# Substitutions in a minibinder against a Sordariomycetes small secreted protein

The target is a small secreted protein from Sordariomycetes, or possibly one domain of it.

Target sequence: MRYSPLILAGLVSFASAAPAARVSRAADGEDVPQWTIESMKRECDAADTSCAWSFGIQNNRVAGAAAVPCNFTVVAGEKPASQTDVAGIQCDFFTVSGGWSGQFGPDAGFTTLSIANFDTKLIAYPAYTDKELAGGQVVVPDRSYQPQPF

Starting binder sequence: MKLIELEQEIKVKYKGKDKTVKATVKKEIKPGDTVSWDGTVEDEDGEEIPAHYMLHLLDEDVNWVLALTLQDEDGIPTTTSDGNPNATMTASQ

Predicted starting complex, target first:
């Protein structure tokens, strides 16, 4: 089991800690990673009983194509909606899941999404902090990811 | 439901440094599903580091992707993933 290749080939993005800031630097001549997550937003009601996620998934290899819209609502269960996991959301040909974590401290909550295209066998894991999603604000700038094969 | 048990050495960036960590998974999951949880990884010195796990079990029983998210000293979550393409991937890739 242990002998996976050092998979960092599929994991290596030019994003280091936070996505996007470096990978959006087309000014230095580097290619933009293949997928861009556009206009990321999570809007929760004041009681945190319902959160509406909204973003676009752009494939930068397809000139002129519109981003695939992705909209879904997470409803509170045992945890508040902003901290409730979701799986198997269909956004056209993308399958989206998300997991929230607060293990790094009370002010360091974040959600990791998985975004998979089963037709092309590509998957990426955008992550967003509660702070940058706060108040339903749109995350700027957009972030780009190089998906890995699976 | 299938019980996935695995250990995986994964290179991560933690507190500004490259490290190799050992991730340990024991989770029940259905093929096609994703599950995530809070756990720890073990660094080269045996110290436990907090990490968020996300496991995707693909439609083939042994084809999986594991993503780890660690937070560096800047408070930014960094996600690294690894898969097992050799076991079932020859059938699916």
């Amino acid at each position: 089991m242990r002998y996976s290749p050092l998979i960092l080939a599929g994991l290596v993005s030019f994003a280091s800690a936070a996505p996007a800031a470096r990978v959006s630097r087309a000014a230095d001549g580097e290619d933009v990673p293949q997928w861009t997550i556009e206009s990321m937003k999570r809007e929760c009601d004041a009681a945190d009983t319902s959160c509406a996620w909204s973003f676009g998934i752009q494939n930068n290899r397809v000139a002129g194509a519109a981003a695939v819209p992705c909209n879904f609502t997470v409803v509170a269960g045992e945890k508040p909606a902003s901290q409730t996991d979701v799986a198997g959301i269909q956004c056209d040909f993308f399958t989206v899941s998300g997991g929230w974590s607060g293990q790094f401290g009370p002010d360091a909550g974040f959600t990791t999404l998985s975004i998979a295209n089963f037709d092309t066998k590509l998957i990426a894991y955008p992550a967003y902090t509660d702070k940058e999603l706060a108040g339903g604000q749109v995350v700027v700038p957009d972030r780009s990811y190089q998906p890995q094969p699976f | 439901m299938k019980l996935i048990e695995l250990e995986q050495e994964i290179k991560v960036k933690y507190k500004g440094k490259d490290k190799t960590v050992k991730a340990t998974v024991k989770k029940e999951i259905k093929p096609g599903d994703t599950v995530s949880w809070d756990g720890t990884v073990e660094d080269e010195d045996g110290e436990e580091i907090p990490a968020h796990y996300m496991l995707h079990l693909l439609d083939e029983d042994v084809n999986w992707v594991l993503a780890l998210t660690l937070q560096d000293e800047d408070g930014i979550p960094t996600t690294t993933s690894d898969g097992n393409p050799n076991a079932t991937m020859t059938a699916s890739q």

All structures and outcomes here are computed, so each verdict reflects a predicted interface and not a measured affinity.

## T to N at position 79

Changing T to N at position 79 is disfavored by the calculation, so the starting binder remains the parent sequence, the best design so far. Binder T79 rests against target Y125. N79 keeps that contact and adds a hydrogen bond to the Y125 backbone, but the binder shifts and its H52 leaves target G99. The new bond may not repay the cost of stripping water from an amide.

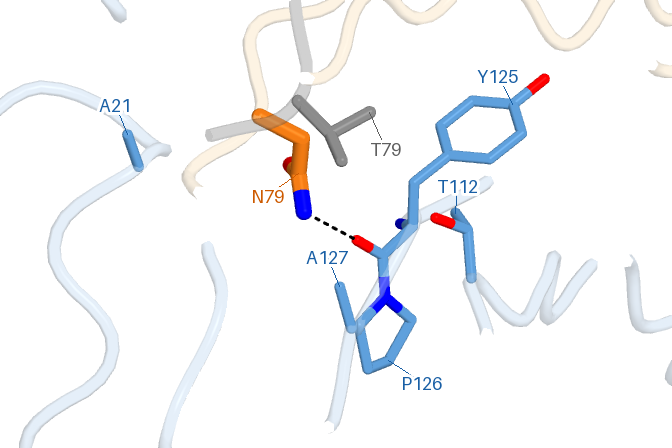
T to N at position 79 near target T112, Y125 and A127, with the old side chain gray, the new one orange and target residues blue. Here and below, any dashes link polar atoms that lie close in one sampled model; some don't hold up in repeat predictions, and the text doesn't count them.

## E to F at position 9 and N to F at position 63

Combining E to F at position 9 with N to F at position 63 leaves predicted affinity about the same, and neither is kept. Neither position touches the target consistently before or after, so the added rings find no steady partner there.

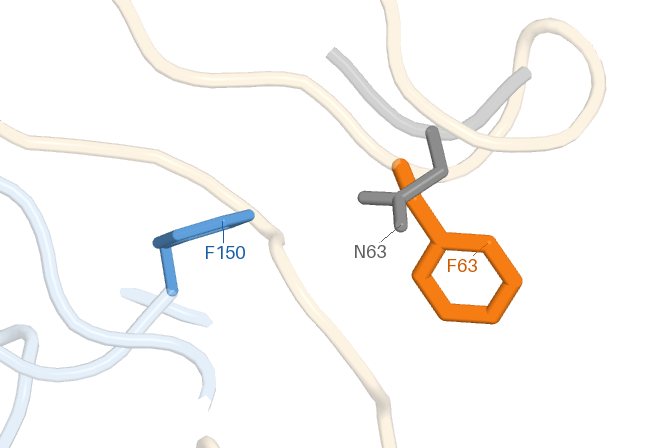
N to F at position 63, with target F150.

## K to Q at position 11

With K to Q at position 11, the design scores about level with the parent sequence, which stays. Binder K11 has no stable target contact, and Q11 only grazes target I7, suggesting that this charge matters little to the interface.

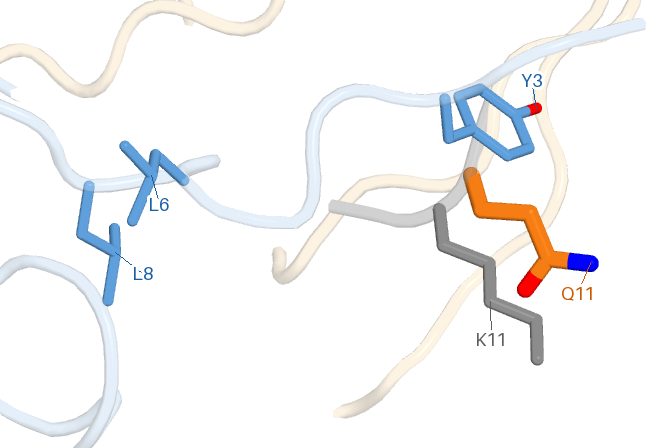
K to Q at position 11, with target Y3, L6 and L8.

## L to F at position 58 and Q to P at position 71

Together, L to F at position 58 and Q to P at position 71 are predicted to improve binding, and both enter the parent sequence. Their partners are unchanged: target F118 and F150 for position 58, and target F104 for position 71. Phenylalanine may fit its aromatic neighbors well, and proline offers F104 a rigid, nonpolar ring, but this design cannot separate their contributions.

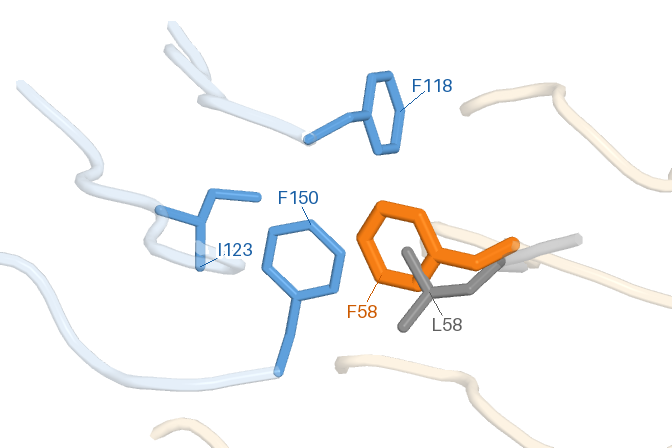
L to F at position 58, with target F118, I123 and F150.

## F to M at position 58

The calculation is essentially indifferent to F to M at position 58, and F58 stays. Methionine lies against target F118 and F150 just as phenylalanine does, so this patch does not appear to require an aromatic partner.

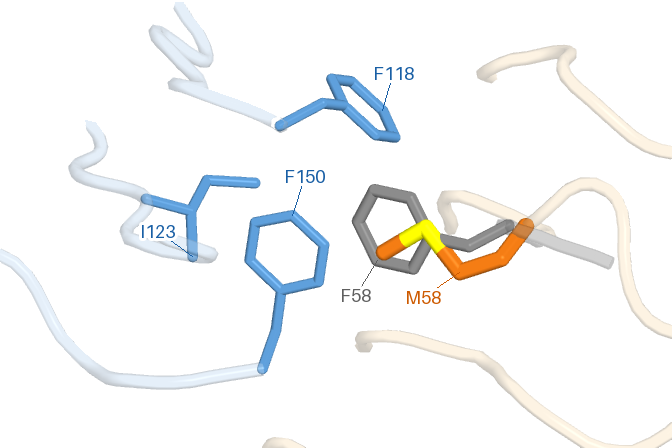
F to M at position 58, with target F118, I123 and F150.

## D to H at position 38

Replacing D with H at position 38 scores far below the parent sequence and is dropped. Binder D38 hydrogen-bonds to target S101 and sits against target Q103. With histidine, the binder cannot be placed reliably, so its new contacts are unknown. A small carboxylate plausibly suits this polar site better than a bulkier, mostly neutral ring.

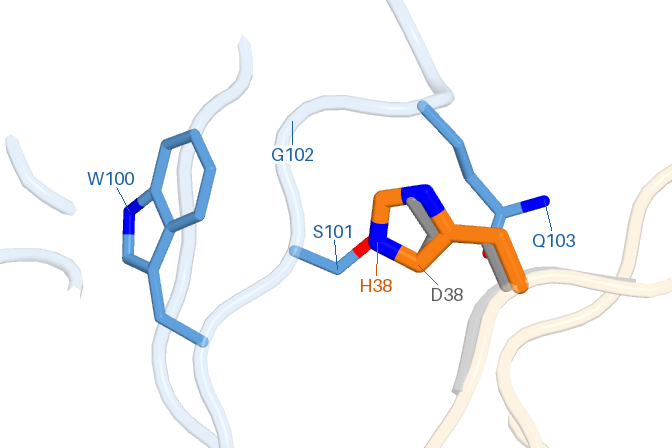
D to H at position 38, with the variant overlaid on the parent's pose beside target W100, S101, G102 and Q103.

## H to I at position 56

Predicted affinity is lower with H to I at position 56, so the substitution is not kept. In the parent sequence, H56 hydrogen-bonds to target S114 and Y125 and contacts target I123 and Y125. Isoleucine retains only the packing against Y125. As the pose moves, binder P50 also loses target F104, and binder V65 loses target F150. The design seems to give up polar bonds without gaining new nonpolar partners.

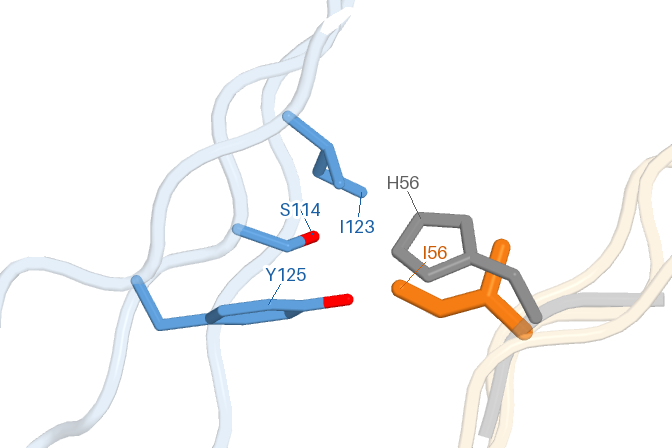
H to I at position 56, with the old binder overlaid on the new pose near target S114, I123 and Y125.

## F to P at position 58

Substituting F to P at position 58 is predicted to impair binding, and the parent sequence stands. Proline keeps target F150 but loses target F118, and the backbone hydrogen bond between binder A51 and target Q103 disappears. Proline lacks a backbone NH and fits poorly in many strands, so it may distort the one that carries binder positions 50 to 58.

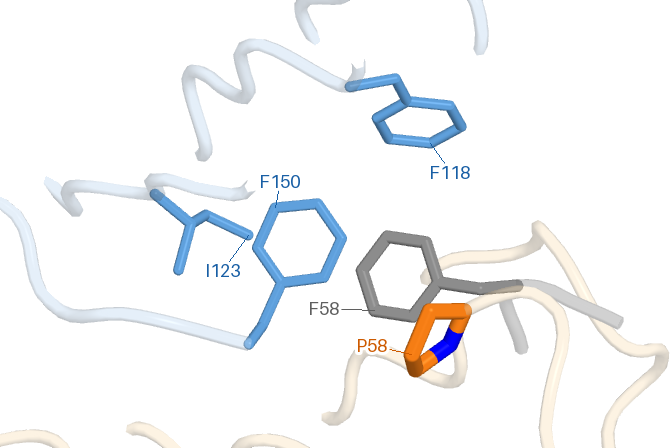
F to P at position 58, with target F118, I123 and F150.

## H to S at position 52

The design with H to S at position 52 scores below the parent sequence and is set aside. Binder H52 lies across target G99, S101 and F110. Serine preserves the backbone hydrogen bond to target Q103 but packs only against F110, while binder A51 loses its own bond to Q103. Serine is probably too short to cover the surface left open by the target glycine.

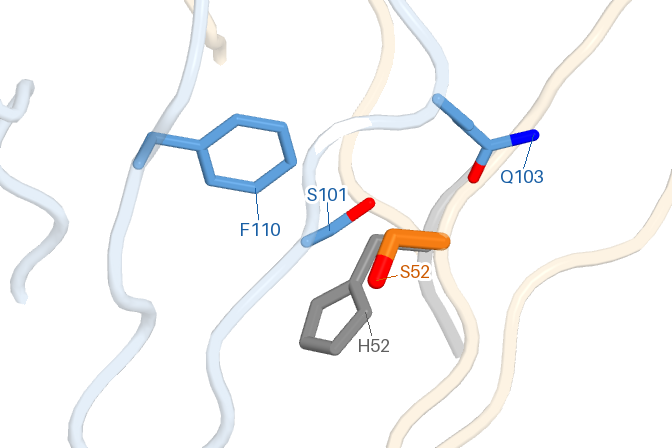
H to S at position 52, with the old binder overlaid on the new pose near target S101, Q103 and F110.

## D to G at position 82

The calculation favors D to G at position 82, which joins the parent sequence. Neither residue has a lasting target contact, so local packing does not explain the result. In the shifted pose, binder D38 gains packing with target S101 and a hydrogen bond to target Q103. Binder P50 also meets Q103, while binder G39 and H52 lose their backbone bonds to it. An indirect effect of charge or flexibility is possible.

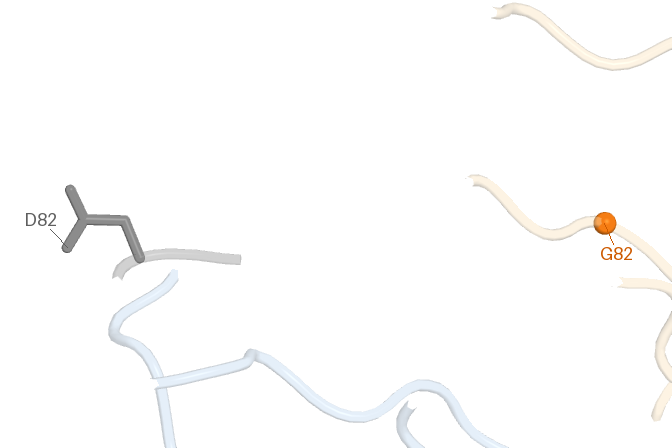
D to G at position 82, with the old binder overlaid on the new pose and no target residue close enough to draw.

## P to Y at position 77

Predicted affinity is much lower after P to Y at position 77, so proline stays. Binder P77 nestles against target F110, A127 and T129. Tyrosine trades A127 for target F104, and binder D38 loses the contacts it has just gained. The larger ring may push the binder out of position, and proline's backbone constraint may also be missed.

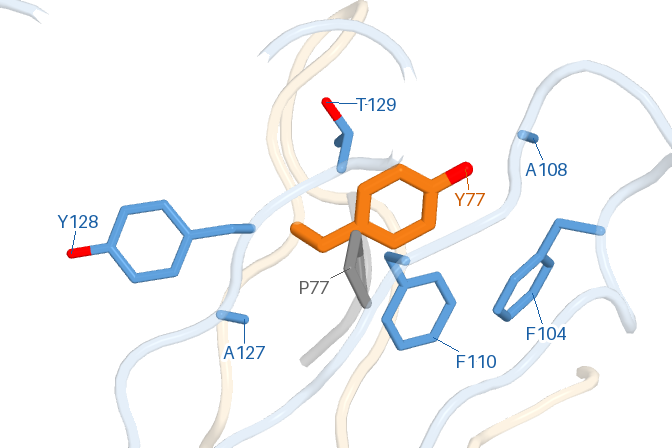
P to Y at position 77, with target F104, F110, A127 and T129.

## D to E at position 38 and P to I at position 77

Pairing D to E at position 38 with P to I at position 77 is strongly disfavored by the calculation, and neither is carried forward. Binder E38 still hydrogen-bonds to target S101 but no longer to Q103. Binder I77 keeps proline's partners and adds target F104. Elsewhere, binder P50, H52 and M54 lose packing with target Q103, G99 and G98, respectively, although backbone bonds to Q103 return. Either larger side chain could be disturbing the fit.

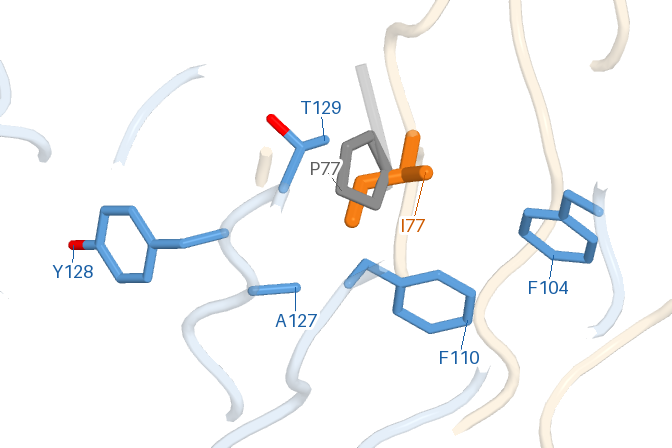
P to I at position 77, with the old binder overlaid on the new pose near target F104, F110, A127 and T129.

## F to G at position 58

Changing F to G at position 58 makes little difference to predicted binding, and F58 is retained. Glycine loses target F118 and only brushes target F150, but binder H56 now reaches F118 while giving up its bond to target S114. This rearrangement may compensate. Since the side chain appears dispensable, the earlier penalty for proline here more likely arises from the backbone.

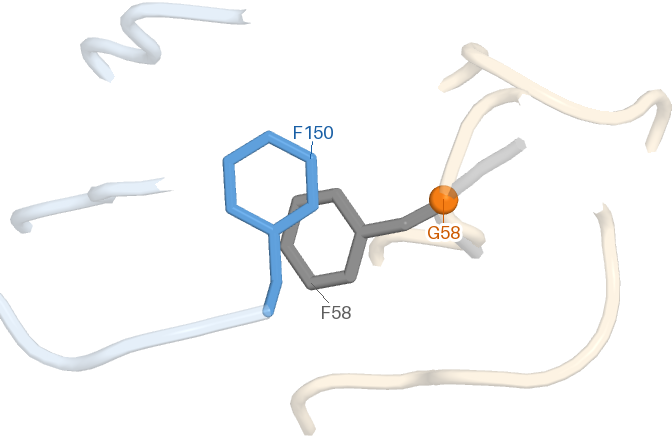
F to G at position 58, with the old binder overlaid on the new pose near target F150.

## S to N at position 81

With S to N at position 81, the design scores far below the parent sequence and is discarded. Binder S81 touches target Y125 and hydrogen-bonds to target Q148. Asparagine keeps the Y125 contact but loses the bond, with no shift in pose. A small hydroxyl may fit where the longer amide cannot, though the lost bond alone may not explain so large a drop.

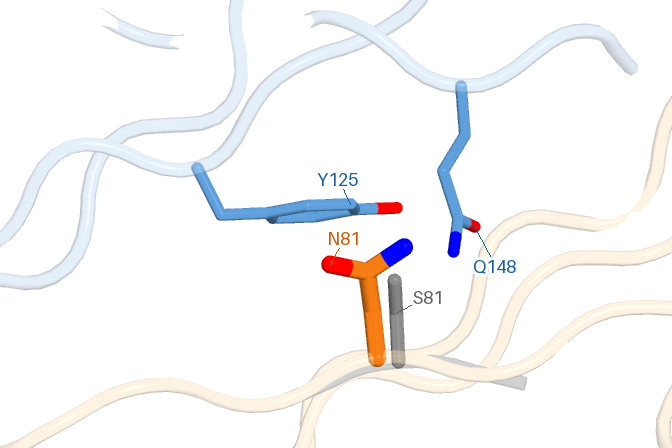
S to N at position 81, with target Y125 and Q148.

## H to L at position 56

Predicted affinity is higher with H to L at position 56, and this design becomes the parent sequence. Histidine's hydrogen bond to target S114 and packing with target I123 and Y125 give way to contacts with target F118 and F150, while binder F58 releases F118. Leucine branches farther from the backbone than isoleucine, which may let it reach this aromatic patch, although the two are tested in slightly different parent sequences.

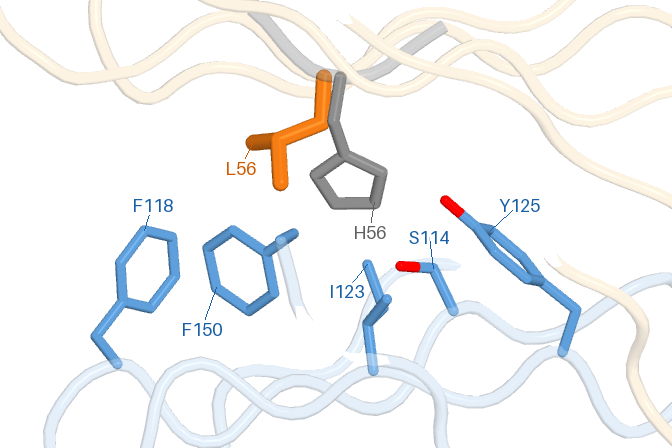
H to L at position 56, with target S114, F118, I123, Y125 and F150.

## P to M at position 71 and P to I at position 77

Making P to M at position 71 alongside P to I at position 77 is predicted to impair binding greatly, and both prolines stay. Binder M71 keeps target F104 and adds target A108, but binder I77 loses steady contact with target F110, A127 and T129. Binder D38 also loses its hydrogen bond to target Q103. The vacated patch is a plausible cause, but neither substitution is tested alone.

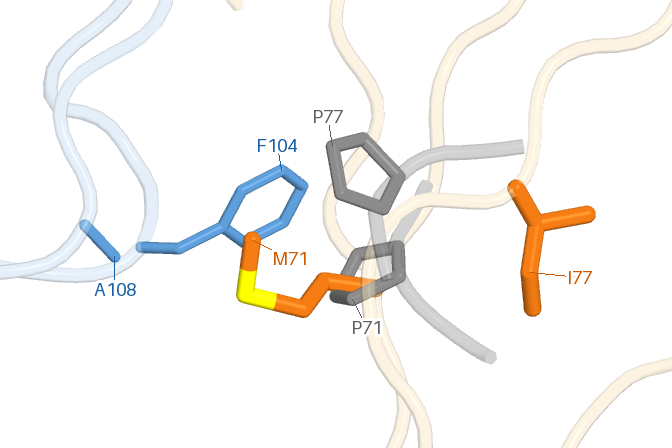
P to M at position 71 and P to I at position 77, with the old binder overlaid on the new pose near target F104 and A108.

## The resulting binder and what the predictions favor

The best design carries H to L at position 56, L to F at position 58, Q to P at position 71 and D to G at position 82. It scores far above the starting binder, and its interface is predicted with confidence.

Final binder sequence: MKLIELEQEIKVKYKGKDKTVKATVKKEIKPGDTVSWDGTVEDEDGEEIPAHYMLLLFDEDVNWVLALTLPDEDGIPTTTSGGNPNATMTASQ

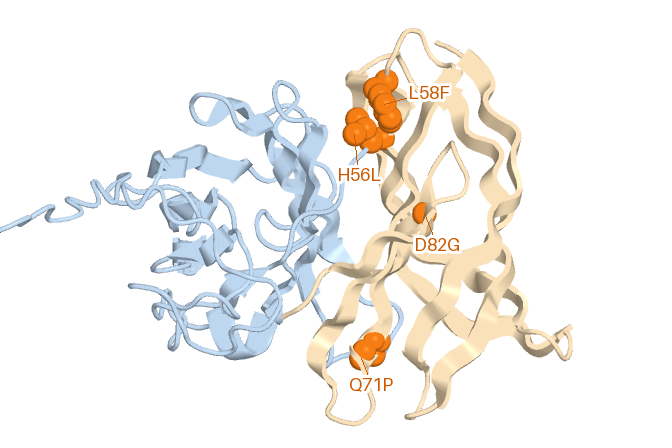
The whole final complex, with the target pale blue, the binder pale orange and side chains that differ from the start as orange spheres.

The predictions favor strands that cover the target's aromatic residues with well-fitted, largely nonpolar side chains. At binder position 56, leucine reaches target F118 and F150 and is preferred to histidine, whereas isoleucine is not. Binder P77 suits target F110, A127 and T129, and every design that replaces it scores far lower. Binder P71 meets target F104, though its own contribution is unresolved. Binder M54, V65 and A67 contact target Y125 but remain untested.

At the polar contacts, size appears to matter. The calculation favors the binder's short acidic D38 against target S101 and Q103, the H52 ring over target G99 and F110, and the small hydroxyl residues T79 and S81 beside target Y125. The bond from binder S81 to target Q148 is absent in the final model, so serine's advantage may lie partly in its size.

On the binder, the predictions argue against histidine at position 38, serine at 52, asparagine at 79 or 81, and proline at 58, a position that otherwise accepts phenylalanine, methionine or glycine. The substitutions at 9, 11 and 63 bring no predicted gain, but G82 shows that a position without direct target contact can still matter.